# Minibinder variants against a bacterial response regulator

The target is a bacterial response regulator, or possibly one domain of it.

Target sequence: MSDSALNGKRILAVDDEPDVLESLEELILAAAPRCRVDRARTHAEAVARIAENRYDLAVLDIMGVDGFDLLQKLAAMGVPVVMLTAHALNPEALRKSIELGAWAYLPKEKLADIVPCLEEALTMEYPRGWGRMFDELKGFFNARFGERWMETDPRFWGGFESKIASWRGPKLK

Starting binder: SPPGLMYRIQKEIFMELARQMIEEALRRHRAAGRLSPERVREIREEAQEFLRRLERRAERMVRRAERRLRRRRRRQ

A model of the two together, with the target as the first chain:
């Protein structure tokens, strides 16, 4: 049948709409029958799931169930998160998602594509140049704002290095 | 779905982050009196060229990943 990389993995799906959760689970299990999908419809339920289990991936509704708080928690644990969105990228939501460490968005109208997206998120190898790209960005800042630029507002900049680390991908031997 | 969608989304997120960081640093340093209006204009101009170069490099990285994934799918 299917040899999806999702088989054997545990995925958390969070959305306050039961039909979305049902569709996600159906799509995932059809392609990866040995995948485990945990559902949560409320923020409290999602927090409990996160506290009690280890997840390989998460799918979160960006606007429901305090999705940004959940994103922050999962990103801190090194869990790749795909955010679902109802429409084209909202610039403010994109900015906040970047600050909190999201891996990607998927528009809900493309929900049928969730399995390939999760497979890519799970097995994605960062292009080797991302580290160099972040170093160039730091170099630009150092040259124009001084090497201690992060210290000028530690509350704002303090999460930036964590976000960079989450974008380097899983460590390989 | 097109191969490499996640890599392309990651590029978009990276580029938006870079833009946001630069603009916020300019706003904060200007407000703190550390940059003159002239220096802000100079840095903003330099940033536009820097971001264009960075985006071209990011796009090349994404296209290489897309080609690699496309080859894998055809062989499977």
């Amino acid at each position: 049948m299917s040899d999806s990389a999702l088989n054997g993995k545990r995925i958390l799906a969070v959305d306050d709409e039961p039909d979305v959760l049902e569709s996600l689970e159906e799509l995932i299990l059809a392609a990866a029958p040995r995948c485990r999908v945990d559902r949560a419809r409320t923020h409290a339920e999602a927090v409990a799931r996160i506290a009690e289990n280890r997840y390989d991936l998460a799918v979160l509704d960006i606007m429901g169930v305090d999705g940004f708080d959940l994103l922050q928690k999962l990103a801190a644990m090194g869990v790749p998160v795909v955010m679902l969105t109802a429409h084209a990228l909202n610039p403010e939501a994109l900015r906040k998602s970047i600050e909190l460490g999201a891996w990607a968005y998927l528009p809900k109208e493309k929900l049928a594509d969730i399995v390939p997206c999760l497979e890519e998120a799970l097995t994605m190898e960062y292009p080797r140049g991302w580290g160099r790209m972040f170093d160039e960005l730091k170099g630009f800042f150092n040259a124009r704002f001084g090497e201690r630029w992060m210290e000028t507002d530690p509350r704002f900049w303090g999460g930036f290095e964590s976000k960079i680390a989450s974008w380097r991908g899983p460590k390989l031997k | 779905s097109p191969p490499g969608l996640m890599y392309r989304i990651q590029k978009e997120i990276f580029m938006e982050l870079a833009r946001q960081m630069i603009e916020e640093a300019l706003r904060r340093h200007r407000a703190a009196g550390r940059l003159s209006p002239e220096r802000v204009r100079e840095i903003r101009e330099e940033a536009q060229e820097f971001l264009r170069r960075l985006e071209r490099r990011a796009e090349r990285m994404v296209r290489r990943a897309e080609r690699r994934l496309r080859r894998r799918r055809r062989r499977q």

All structures and effects described here come from computation, and none has been measured by experiment.

Variant 1. If Y7P and H29F are introduced into the binder, predicted binding improves. Both sit in its first helix. Y7 lay against target M124 and P127 and hydrogen-bonded to the E125 backbone, whereas P7 rests on Y126 and forms a backbone hydrogen bond with it. F29 keeps the histidine's contact with target F145 and adds W149. Proline suits the start of a helix and phenylalanine an aromatic patch, so either could contribute. Both are carried forward.

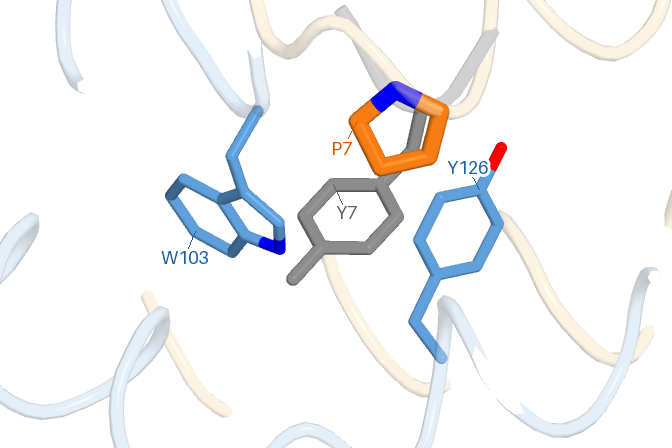
Y7P near target W103 and Y126, with the old side chain in gray, the new one in orange and target residues in blue. Throughout, dashed lines are the polar contacts of just the one model drawn; the description keeps to bonds found in a majority of the models.

Variant 2. L17F yields a binder predicted to grip less firmly than the best design so far. In the first helix, L17 touched target F160 and K163. The ring keeps F160 and reaches F134 and L137, but the binder moves and its P3 leaves target P107 and K110. The extra bulk may fit only by displacing the helix. Leucine stays.

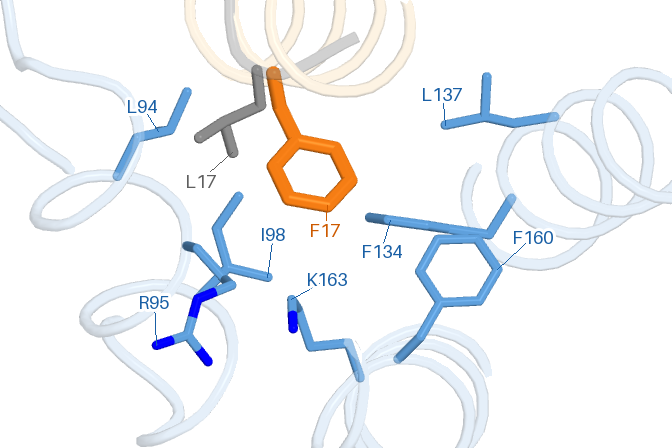
L17F with target F134, L137, F160 and K163.

Variant 3. If the binder takes on I13M, M61F and R68L, its predicted engagement is enhanced. M13 keeps target I98 and W167 and trades R95 for E99. In the second helix, F61 retains target G129 and M133 but loses Y126 and W130, while L68 gives up the arginine's salt bridges to target E120 and E125 and finds no lasting partner. These contacts do not explain the gain, and no single mutation can be credited. All three are kept.

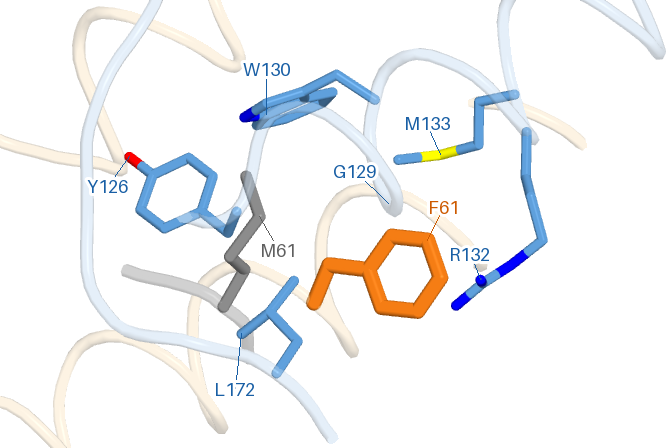
M61F with target Y126, G129, W130 and M133.

Variant 4. With L5V and A65L, binding is expected to stay about the same. Neither leucine nor valine at binder position 5 holds a consistent contact. In the second helix, L65 reaches target P170, which the alanine did not, while binder P7 loses target Y126. These small changes may offset each other. Neither mutation is adopted.

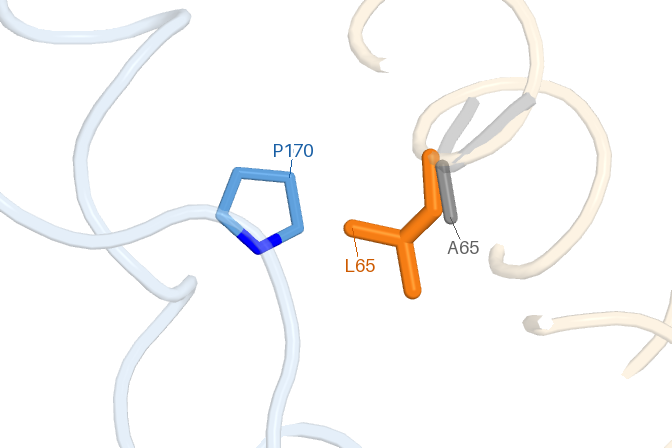
A65L with target P170.

Variant 5. L17F, now on a background that includes M13, gives a looser predicted grip than the best design so far. L17 lay against target F160, K163 and W167. F17 keeps F160 and spreads across L94, R95, I98, F134 and L137, but the binder again repositions, and its P7, I9 and F14 lose contacts. More contact at one residue apparently does not repay the disturbance elsewhere. L17 is retained.

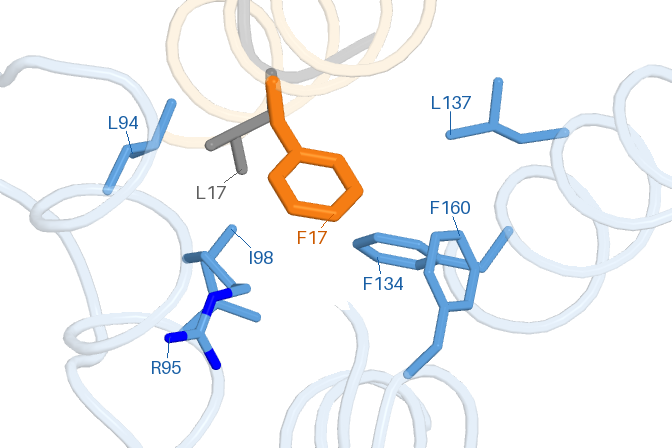
L17F with target L94, R95, I98, F134, L137 and F160.

Variant 6. If the binder takes on R28I and R57F, its predicted engagement is severely impaired. R28, in the first helix, formed a salt bridge with target D153 and leaned on F156, whereas I28 only grazes T152, D153 and W157. R57, in the second helix, paired with target E136, and F57 has no stable partner. The binder also shifts. Losing both charge pairs is a plausible cause, though their shares cannot be separated. Both arginines stay.

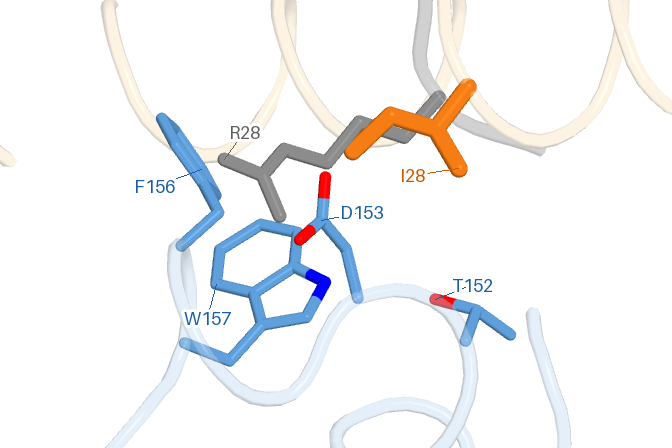
R28I with target T152, D153, F156 and W157.

Variant 7. Introducing A25L and R57H weakens predicted binding sharply. A25, in the first helix, nestled among target F141, F145 and W157. Leucine keeps these and adds W149, but the binder settles differently. H57 touches target M133 and replaces the salt bridge to E136 with a hydrogen bond. Crowding at position 25, the lost charge or both could be responsible. The pair is dropped.

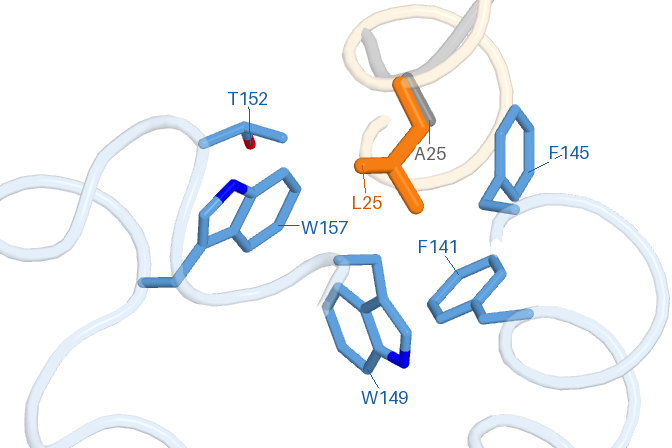
A25L with target F141, F145, W149 and W157.

Variant 8. Q20S yields a binder predicted to hold the target less firmly than the best design so far. Glutamine and serine both just brush target F160, although binder L17 loses target W167. The local contacts offer little explanation, but serine's lower helix propensity may matter in the middle of the first helix. Q20 is kept.

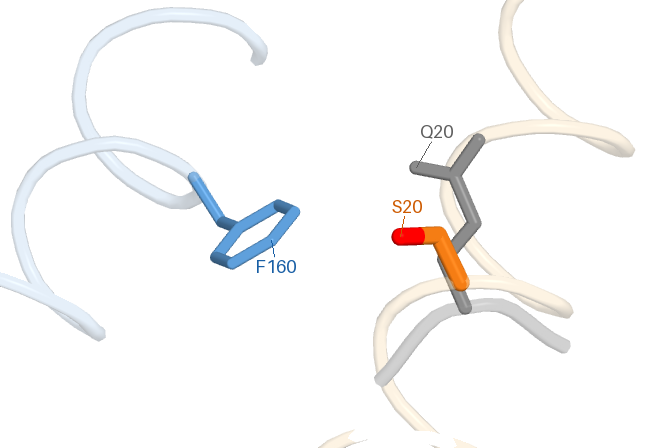
Q20S with target F160.

Variant 9. With F29L, predicted engagement is greatly impaired. Binder F29 spanned target F145 and W149, whereas leucine reaches only F145. The binder moves, and its loop residue L35 also loses target F145. The starting histidine likewise missed W149, suggesting that a large nonpolar ring best fills this site. F29 remains.

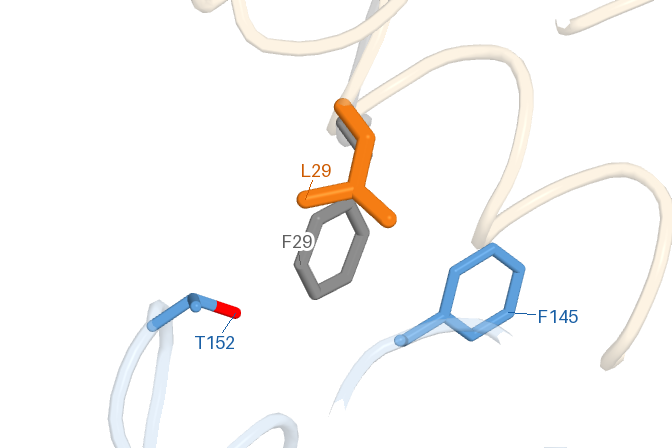
F29L with target F145 and T152.

Variant 10. If G4V and Q10M are introduced, predicted binding weakens. Position 4, in the binder's opening loop, makes no persistent contact with either side chain. M10, in the first helix, still lies against target Y126, W130 and W167 but lacks the glutamine's hydrogen bonds to Y126 and W130. That loss is a likely cause, though valine could also restrict the loop. Neither is kept.

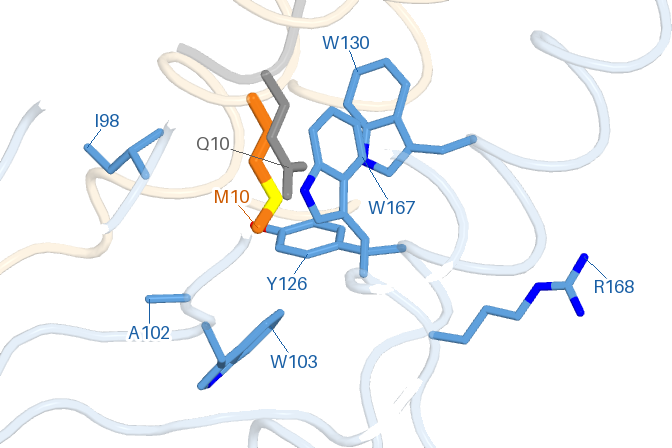
Q10M with target Y126, W130 and W167.

Variant 11. M21E produces a far weaker predicted grip than the best design so far. Midway along the first helix, M21 sat in a pocket of target F134, L137, F141, W149, W157 and F160. Glutamate keeps only F141 and forms a salt bridge with target R95 as the binder reorients. The new charge pair evidently cannot make up for vacating a hydrophobic pocket. Methionine stays.

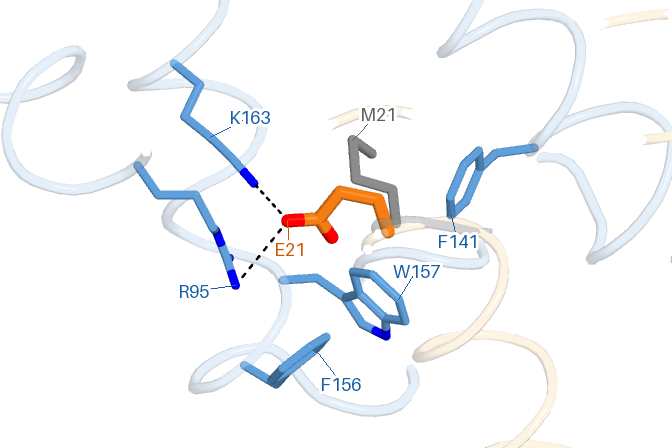
M21E with target R95, F141 and W157.

Variant 12. If the binder takes on M21V, predicted engagement is strongly impaired. Valine retains target F141, W157 and F160 but misses F134, L137 and W149, and the binder is displaced. Together with the glutamate result, this suggests that the pocket needs length as well as nonpolar character. M21 is retained.

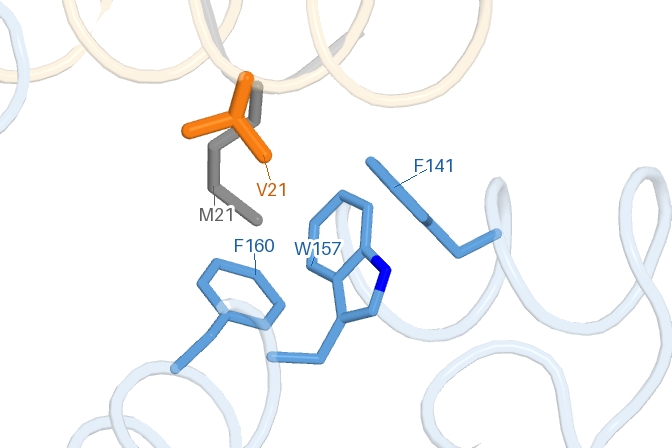
M21V with target F141, W157 and F160.

Variant 13. Introducing R28Y weakens predicted binding considerably. Tyrosine touches target D153 and hydrogen-bonds to the T152 backbone, but loses the arginine's salt bridge to D153 and its contact with F156. Isoleucine lost the same interactions, so a long, positively charged side chain appears to suit this spot. R28 stays.

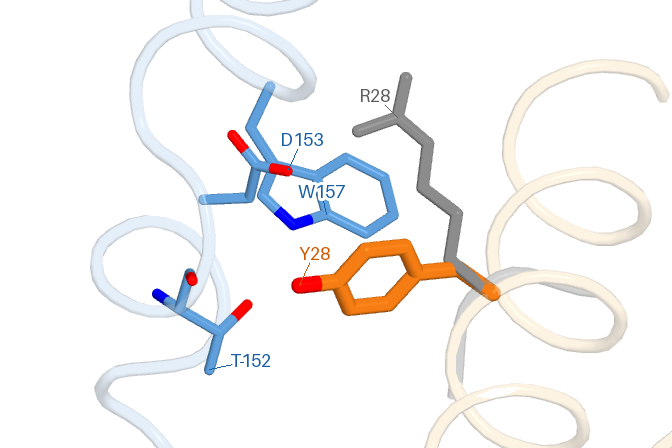
R28Y with target T152, D153 and W157.

Variant 14. K11Y yields a binder predicted to grip much less firmly than the best design so far. Both side chains lie against target W130 from the first helix. Elsewhere, binder P7, Q10 and R57 lose packing against target Y126, W167 and E136, respectively. The ring may disturb its neighbors, but the contacts do not account for so large a drop. Lysine is kept.

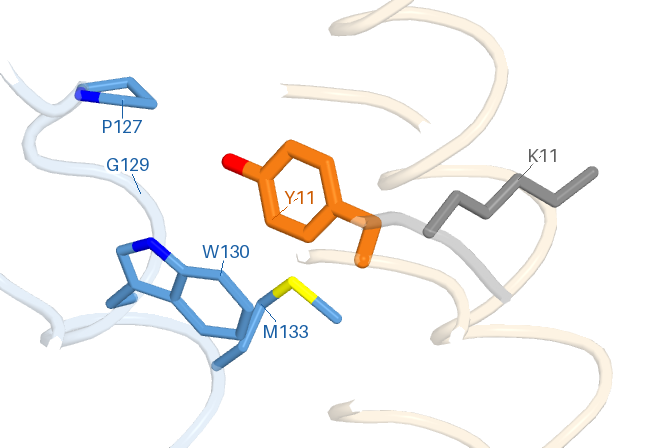
K11Y with target P127, G129, W130 and M133.

Variant 15. With M6L, predicted engagement is enhanced. Near the start of the first helix, M6 had no lasting contact in the best design so far. L6 tucks against target W103, E120, A121 and M124, and the backbones of binder L5 and L6 both hydrogen-bond to E120. Binder F14 and L17 lose target W167, but the less flexible leucine seems to anchor this end of the helix. M6L is carried forward.

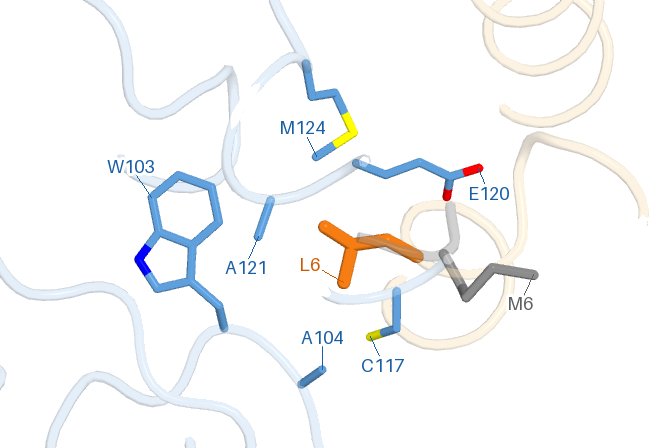
M6L with target W103, E120, A121 and M124.

Variant 16. If L5V is introduced alone, predicted binding improves. Binder L5 touched target D113, whereas valine sits against P116 and C117 and keeps the backbone hydrogen bond to E120. The compact side chain may suit this less polar spot, even though binder R73 loses its salt bridge to target E120. L5V brought no gain alongside A65L in variant 4, perhaps because position 5 was not yet seated on the target. The mutation is kept.

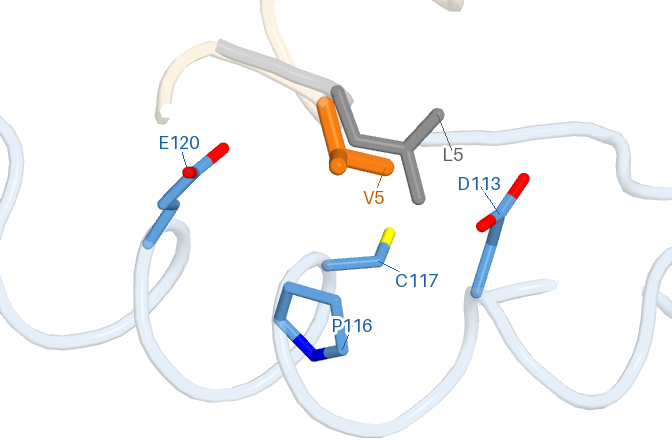
L5V with target D113, P116, C117 and E120.

Variant 16 is the best design overall. It carries L5V, M6L, Y7P, I13M, H29F, M61F and R68L, has a confidently modelled interface and is predicted to bind far better than the starting binder.

Final binder: SPPGVLPRIQKEMFMELARQMIEEALRRFRAAGRLSPERVREIREEAQEFLRRLERRAERFVRRAERLLRRRRRRQ

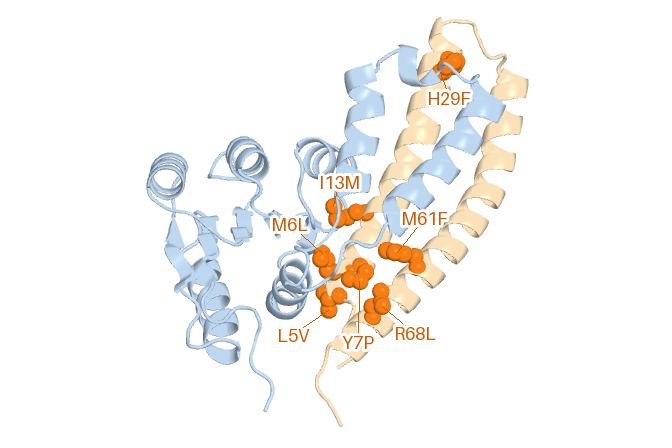
The final complex, with the target in pale blue, the binder in pale orange and side chains that differ from the start as orange spheres.

The predictions favor a binder whose first helix fills the target's aromatic surface without crowding it. Binder position 21 calls for a long nonpolar side chain such as methionine in the pocket around target F141 and W157, and position 29 for phenylalanine against target F145 and W149. Leucine is preferred to phenylalanine at 17. At the start of the helix, V5 and L6 fit beside target C117, with backbone hydrogen bonds to E120.

Around this core, the predictions favor binder R28 paired with target D153. With less certainty, since they were changed only alongside other mutations, they also favor binder R57 against target E136, a hydrogen-bonding Q10 beside target W130 and a small A25. The changes to avoid are shortening or charging position 21, shrinking 29, removing the charge at 28, and placing a ring at 11 or 17 or serine at 20.